The target is the putative ribosomal N-acetyltransferase YdaF from Corynebacterium, or possibly one domain of it.

Target sequence: METKRLILRPWQEEDSAELFRYASDPLVGPRAGWPVHESVEDSRASIAGVLSEPGTYAIVLKETGLPIGSISLHTGSATELTDSPDEAELGYWVGVPYWGQGIMHEAARRLIRYAVEEQGITVLWCSSNADNAQSQRVQEKLGFRPHSRTQGKEGEQGKVIMSLPLKRC

Starting minibinder sequence: MRRMLRRLLRQMLRFLRYLYRRGGGELEFIRELRNIYLLMAQARSESEWRKYYRQWRQVVRRYFAWRERRRRR

Backbone model:
């Protein structure tokens, strides 16, 4: 999958050092729901494990050939936001140096097209921490609308749950 | 943190499956990591499951160091 600036491809073991470069920043993982990577081995394990799931892609910058983020469609047991087999959760992050460049919006629009045209997905879901206005703004620009909120428990922030019904044509 | 715990447990299972597919010399690491996974899944507090997750990371680090040495032989 490609866009003007990006290639969306499966994660590769060789991406581990570049993944660690961004995943070691505390501003990235916790906002996306995973803990800071403390060593390159954490990144290797992620690539070998959860980042190898079907529907998960490295966001690769064409100019450098290097990954700068991740984007995924989570279905079935991989998501808690929906039980419907034709719905998915959209998950994503981009490395801090690449924030504010429209990269996430560009990658998400391409993956949404794939979800509709090739996967037959009818509704997308995403969540963000209640204080993550940046992520919520990206979701709004993509056409997501507020659906519900969850209360935070012991040290957790509440979540904003957003949905995006997709056209069948 | 229950959502983060569930996500980590799923990630840990995915990594265990990866090790099973590699076979052979990974069996000691698989046994050790599986035991940590089971303890973490039954943890009754955030401090308890974070302790187990630190142990998990230490074993993962040892696994990749061990694997690197085998590649060079």
């Amino acid at each position: 999958m490609e866009t003007k600036r990006l290639i969306l491809r499966p994660w590769q073991e060789e991406d581990s050092a570049e993944l660690f470069r961004y995943a070691s920043d505390p501003l990235v993982g916790p906002r996306a729901g995973w803990p800071v990577h403390e060593s390159v081995e954490d990144s290797r394990a992620s690539i070998a494990g959860v980042l190898s799931e079907p529907g998960t892609y490295a966001i690769v910058l064409k100019e450098t050939g290097l990954p700068i983020g991740s984007i995924s469609l989570h279905t079935g047991s991989a998501t808690e936001l929906t039980d419907s087999p034709d719905e998915a959760e959209l998950g994503y992050w981009v490395g801090v140096p690449y924030w504010g460049q429209g990269i996430m919006h560009e990658a998400a629009r391409r993956l949404i097209r794939y979800a509709v045209e090739e996967q037959g997905i009818t509704v997308l879901w995403c969540s963000s921490n209640a204080d993550n206005a940046q992520s919520q703004r990206v979701q709004e620009k993509l056409g997501f609308r507020p659906h519900s909120r969850t209360q935070g428990k012991e040290g957790e922030q509440g979540k904003v749950i957003m949905s995006l019904p997709l056209k069948r044509c | 943190m229950r959502r983060m715990l569930r996500r980590l447990l799923r990630q840990m299972l995915r990594f265990l499956r990866y090790l099973y597919r590699r076979g052979g010399g990974e069996l000691e690491f698989i046994r050790e990591l599986r035991n940590i996974y089971l303890l973490m899944a039954q943890a009754r507090s955030e401090s308890e499951w974070r302790k187990y997750y630190r142990q998990w990371r230490q074993v993962v680090r040892r696994y990749f160091a061990w694997r690197e040495r085998r590649r060079r032989r």

All structures and outcomes described here were computed, and none has been tested in the laboratory.

The first design changed binder Arg61 to Ala, a replacement predicted to destabilize the complex. Arg61, in the binder's third helix, had rested against target Glu41, and with alanine the binder could no longer be placed with confidence. A methyl group probably falls short of a surface that a long, positive side chain can reach. The starting sequence remained the template, meaning the best design so far and the basis for the next replacement.

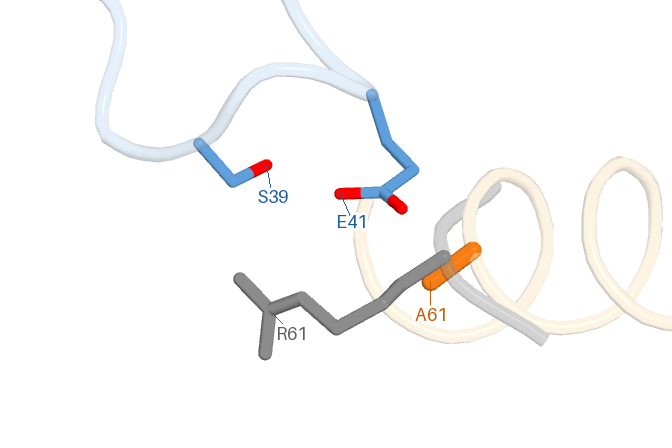
Binder Arg61 to Ala beside target Ser39 and Glu41, with the old side chain in gray, the new one in orange and the target's residues in blue. Here and below, any dashes link polar atoms that lie close in one sampled model; the discussion ignores those that don't recur across predictions.

Changing Met1 to Asp, at the binder's amino terminus, was predicted to be neutral. Methionine had lain against target Glu156 and hydrogen-bonded to it through its own backbone, whereas aspartate made no lasting contact. Losing these interactions at no apparent cost suggested that the first residue contributed little. The template kept methionine.

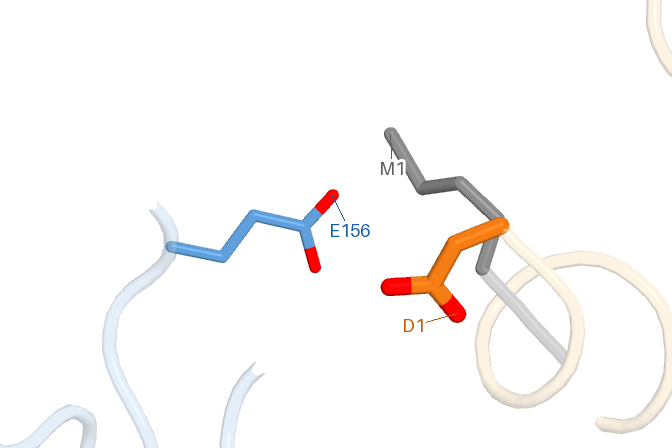
Binder Met1 to Asp, shown with target Glu156.

The replacement of Tyr18 to His, in the first helix, was predicted to be deleterious. Both rings leaned on target Ala48, so the contact itself survived. Histidine is smaller and more polar than tyrosine and may have covered the alanine's methyl group less well. Tyrosine stayed.

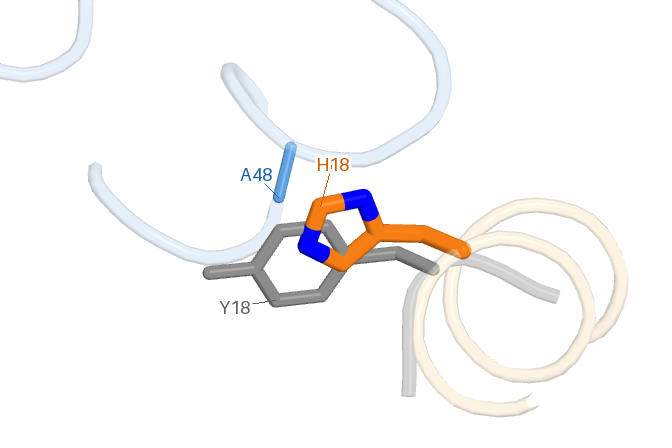
Binder Tyr18 to His, shown with target Ala48.

For Arg6 to Glu, the prediction was a strongly destabilized complex. From the first helix, Arg6 had lain along Glu80 in a target loop and formed a salt bridge with it. The glutamate design had no reliable binding arrangement. Reversing the charge would turn an attraction into a repulsion between two carboxylates, a likely reason for so large a loss, and the replacement was dropped.

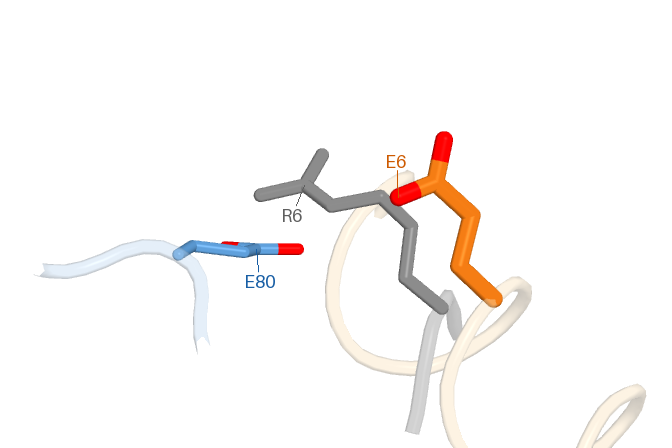
Binder Arg6 to Glu, shown with target Glu80.

Another design took Tyr18 to Gln and was predicted to be strongly deleterious. Tyrosine had covered target Ala48, but with glutamine the model could not settle on a position for the binder. Histidine had preserved that contact at a smaller cost, which suggested that a flat ring suited this nonpolar spot better than a flexible amide. The template was unchanged.

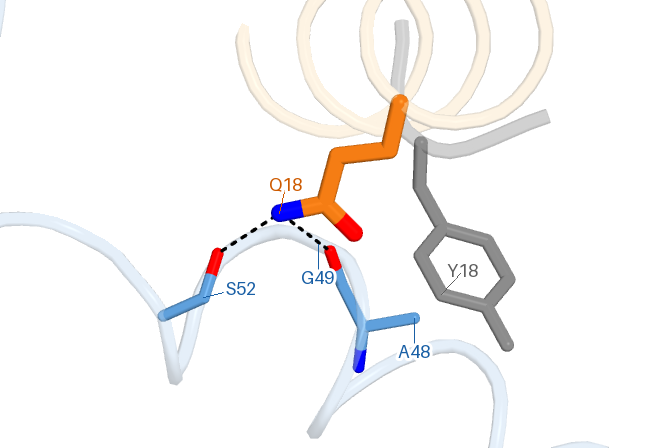
Binder Tyr18 to Gln, shown with target Ala48, Gly49 and Ser52.

Arg17 to Glu, also in the first helix, was predicted to stabilize the complex. Neither side chain made a persistent contact with the target, although binder Arg10 gained a hydrogen bond to target Ser77. The effect was therefore probably indirect. In a helix crowded with arginines, a glutamate can ease repulsion and pair with positive side chains a turn away, perhaps steadying the binding surface. This design became the template.

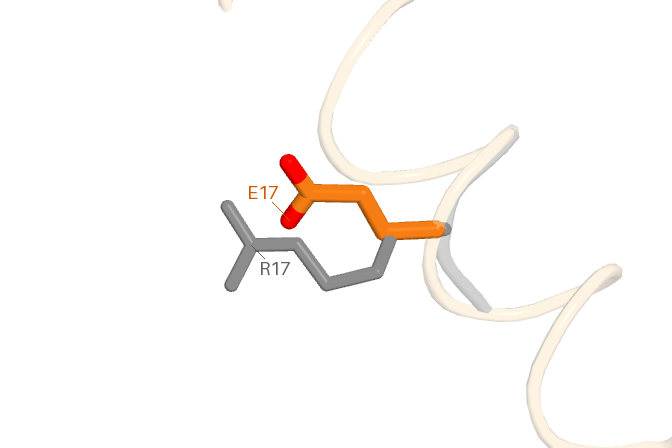
Binder Arg17 to Glu, with no target residue close enough to be drawn.

On that template, Arg7 to Asn was predicted to be beneficial. Arginine had hydrogen-bonded to the backbone of target Ala32 and pressed against Gly33, while asparagine bonded to the backbone of Gly33 instead. Nearby, binder Arg10 gained contact with target Val50 and lost its bond to Ser77. A short amide may suit this stretch of exposed backbone because it can form a hydrogen bond without immobilizing a long, charged chain. Asn7 was carried forward alongside Glu17.

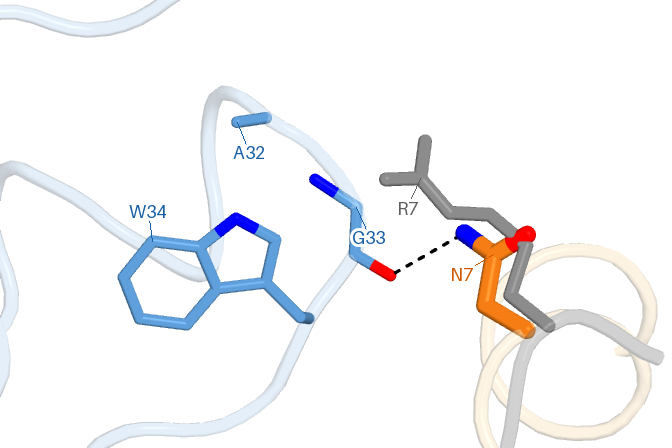
Binder Arg7 to Asn, shown with target Ala32, Gly33 and Trp34.

Tyr18 to His was then tried in the presence of Asn7 and Glu17, and here it was predicted to be neutral. Once again, either ring sat against target Ala48. The contacts did not explain why the earlier penalty had disappeared, but the comparison showed that a replacement's predicted effect can depend on the rest of the sequence. With nothing gained, the template retained tyrosine.

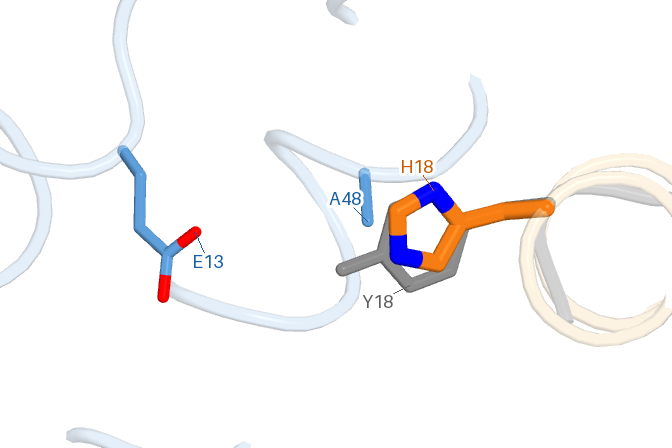
Binder Tyr18 to His, shown with target Glu13 and Ala48.

In the third helix, Val60 to Phe was predicted to destabilize the complex severely. Valine had only grazed Glu41 and Ala45 on a target helix, and the phenylalanine design could not be docked with any certainty. A light contact need not mean that there is room to spare: the rigid ring probably did not fit between the two helices. Valine was kept.

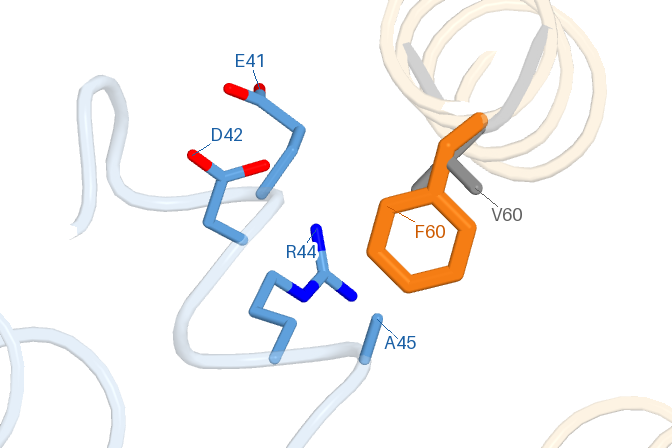
Binder Val60 to Phe, with the variant laid onto the earlier design's pose, near target Glu41, Asp42, Arg44 and Ala45.

At the neighboring position, Arg61 to Lys was predicted to leave the stability of the complex about the same. Lysine lay against target Glu41 just as arginine had. Together with the alanine result, this suggested that the site needed reach, positive charge or both, but not arginine's guanidinium group in particular. The template kept Arg61.

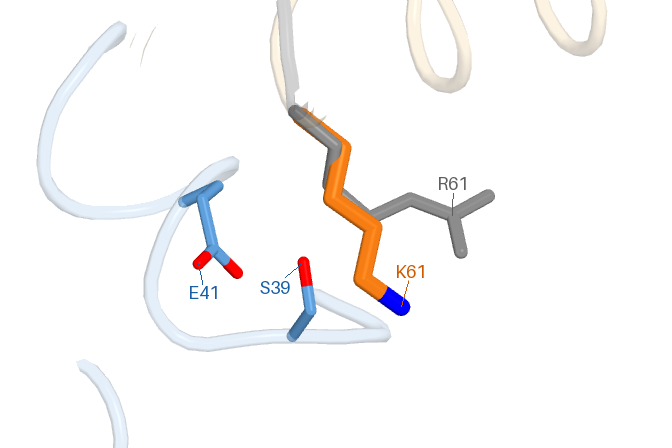
Binder Arg61 to Lys, shown with target Ser39 and Glu41.

A neutral outcome was predicted for Tyr20 to Arg. This position in the first helix made no sustained contact with the target as either residue, which probably explained its tolerance of such different chemistry. Adding a positive charge away from the interface brought no evident benefit or penalty here, and the replacement was not adopted.

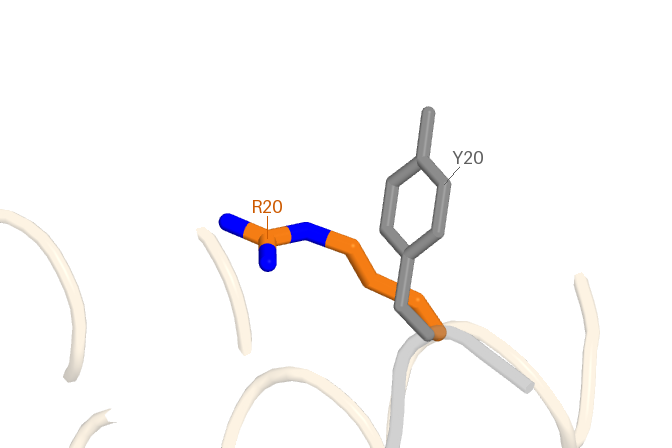
Binder Tyr20 to Arg, with no target residue near enough to be drawn.

Val60 to Arg was predicted to be highly deleterious. Where valine had brushed target Glu41 and Ala45, arginine left the binder without a dependable placement. The acidic Glu41 might have seemed a good partner for it, but an aromatic and a charged replacement had now fared similarly. Their shared feature was bulk, so lack of space was the simplest inference. Val60 stayed in the template.

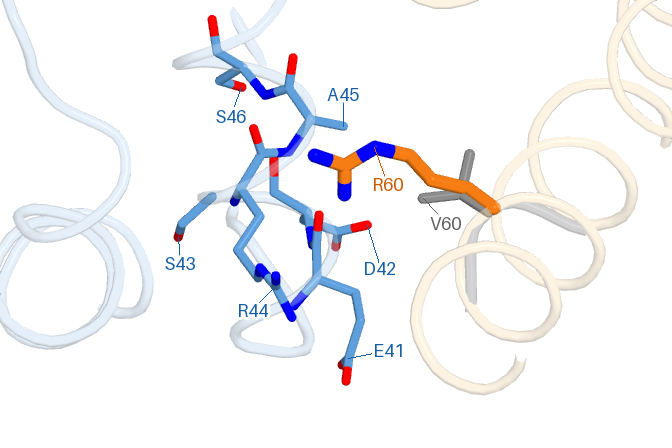
Binder Val60 to Arg, with the variant laid onto the earlier design's pose, near target Glu41, Asp42, Arg44 and Ala45.

Near the amino terminus, Arg2 to Ser was predicted to stabilize the complex. Both residues made only glancing contact with target Glu156, so the contacts offered no explanation. Serine often caps the start of a helix, where a positive charge is generally unfavorable, and it may have helped to organize the first helix. Ser2 joined Asn7 and Glu17 in the new template.

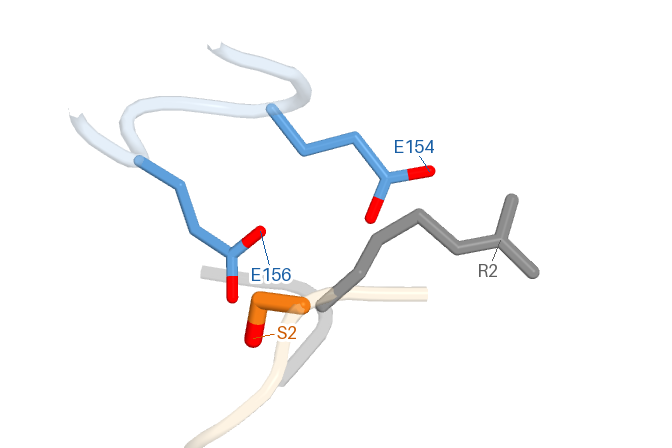
Binder Arg2 to Ser, shown with target Glu154 and Glu156.

Repeating Arg61 to Lys on this template again gave a neutral prediction. Either side chain rested on target Glu41, supporting the view that the two long, basic residues were interchangeable at this site. Arginine was retained.

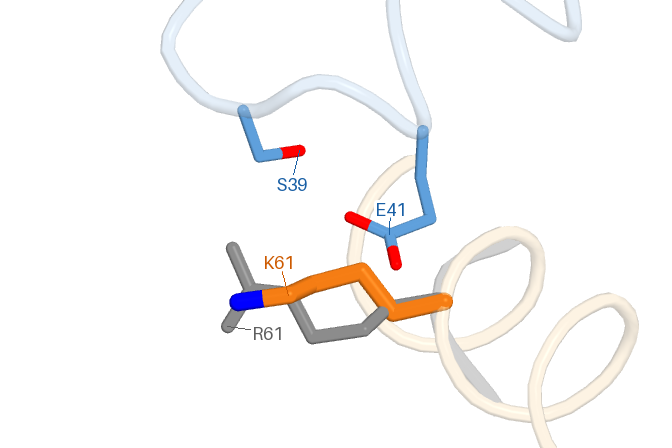
Binder Arg61 to Lys in the Ser2 template, shown with target Ser39 and Glu41.

The design carrying Glu46 to Ala, in the binder's third helix, was predicted to destabilize the complex markedly. Neither residue held a contact with the target, yet binder Arg3 lost its hydrogen bond to the backbone of target Ala32, and binder Arg10 lost touch with target Val50. The link to those losses was unclear. Glutamate may have supported the binder's fold, by favoring the start of its helix or by balancing the many positive charges. It remained in the template.

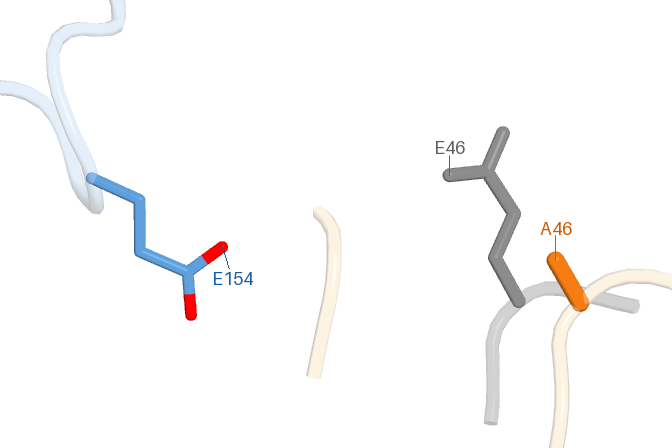
Binder Glu46 to Ala, shown with target Glu154.

Arg10 to Trp, in the middle of the first helix, was predicted to be deleterious. Arginine had formed a salt bridge with target Glu53 while touching Val50 and Ala78. Tryptophan hydrogen-bonded to Glu53 and lay against it, Ser77 and Ala78, but gave up the charge pairing and the Val50 contact. Binder Met4 also lost contact with target Trp34, and binder Arg3 and Gln11 lost their hydrogen bonds to the backbone of target Ala32 and Ala45, respectively. Accommodating the large ring may have shifted the whole helix, and Arg10 was kept.

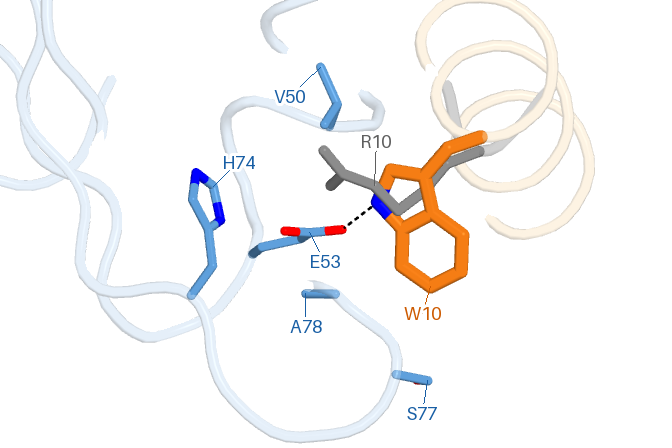
Binder Arg10 to Trp, shown with target Val50, Glu53, His74, Ser77 and Ala78.

Changing Met4 to Gln was predicted to destabilize the complex. Early in the first helix, methionine had nestled against the target loop formed by Gly33, Trp34 and Pro35. Glutamine only skimmed those residues and Glu156. The two side chains are similar in length, so the loss probably came from putting a polar amide on a largely nonpolar patch. The template kept methionine.

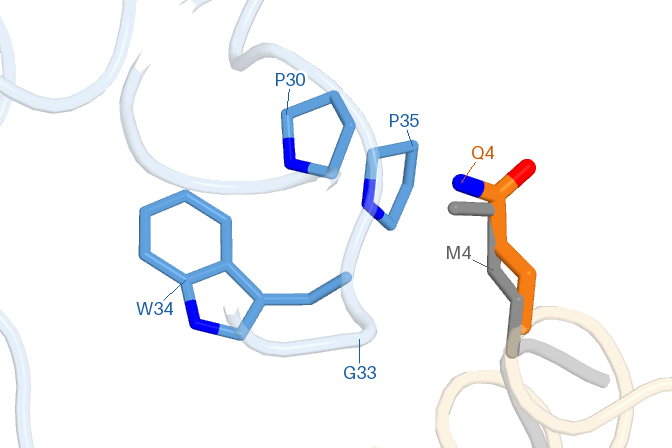
Binder Met4 to Gln, shown with target Pro30, Gly33, Trp34 and Pro35.

Arg14 to Glu was predicted to be severely deleterious. From the first helix, Arg14 had stretched across target Gly49, Val50 and Glu53, forming a salt bridge with the last. No trustworthy model of the complex emerged with glutamate, which would cover less surface and probably repel Glu53. The same charge reversal had been favorable one turn away at position 17, where there was no target partner to lose. This one was not adopted.

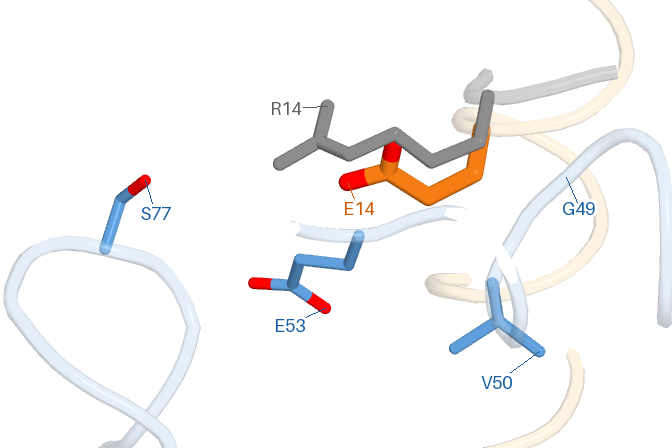
Binder Arg14 to Glu, shown with target Gly49, Val50, Glu53 and Ser77.

The best design overall combined Arg2 to Ser, Arg7 to Asn and Arg17 to Glu. It was predicted to form a far more stable complex than the starting binder, and its interface was modelled with confidence.

Final sequence: MSRMLRNLLRQMLRFLEYLYRRGGGELEFIRELRNIYLLMAQARSESEWRKYYRQWRQVVRRYFAWRERRRRR

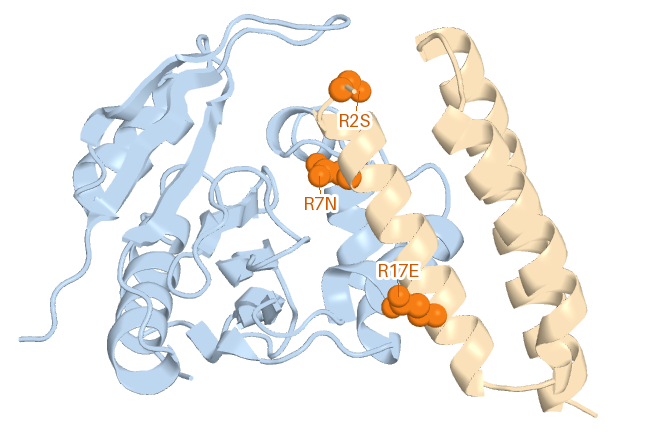
The whole final complex, with the target in pale blue, the binder in pale orange and the side chains that differ from the start as orange spheres.

Against this target, the predictions favored a binder whose first helix offered arginines to acidic residues, with Arg6 meeting target Glu80, and Arg10 and Arg14 meeting target Glu53. Between and around them, they favored a nonpolar Met4 on the target's Gly33 to Pro35 loop, a short Asn7 bonded to the backbone of that loop, and an aromatic ring at position 18 over target Ala48, with tyrosine the safer choice. In the third helix, they favored a compact side chain at position 60 and arginine or lysine at 61, both next to target Glu41.

Other binder residues contributed to the modelled interface but were never varied, so their preferences remained untested. Arg3 and Gln11 hydrogen-bonded to the target's backbone, Leu8 touched target Pro35, and Phe15 and Phe64 flanked target Ala45. Arg57 formed salt bridges with target Glu38 and Asp42, as did Arg67 with target Glu13.

The predictions disfavored acidic residues at binder positions 6 and 14, bulk at 60, tryptophan at 10, glutamine at 4 or 18, and alanine at 61. They also favored keeping the binder's Glu46, although it made no lasting contact. All three predicted gains came from replacing arginines that formed no salt bridge with the target in the template of the time, whereas every tested replacement of an arginine that did form one was predicted to destabilize the complex.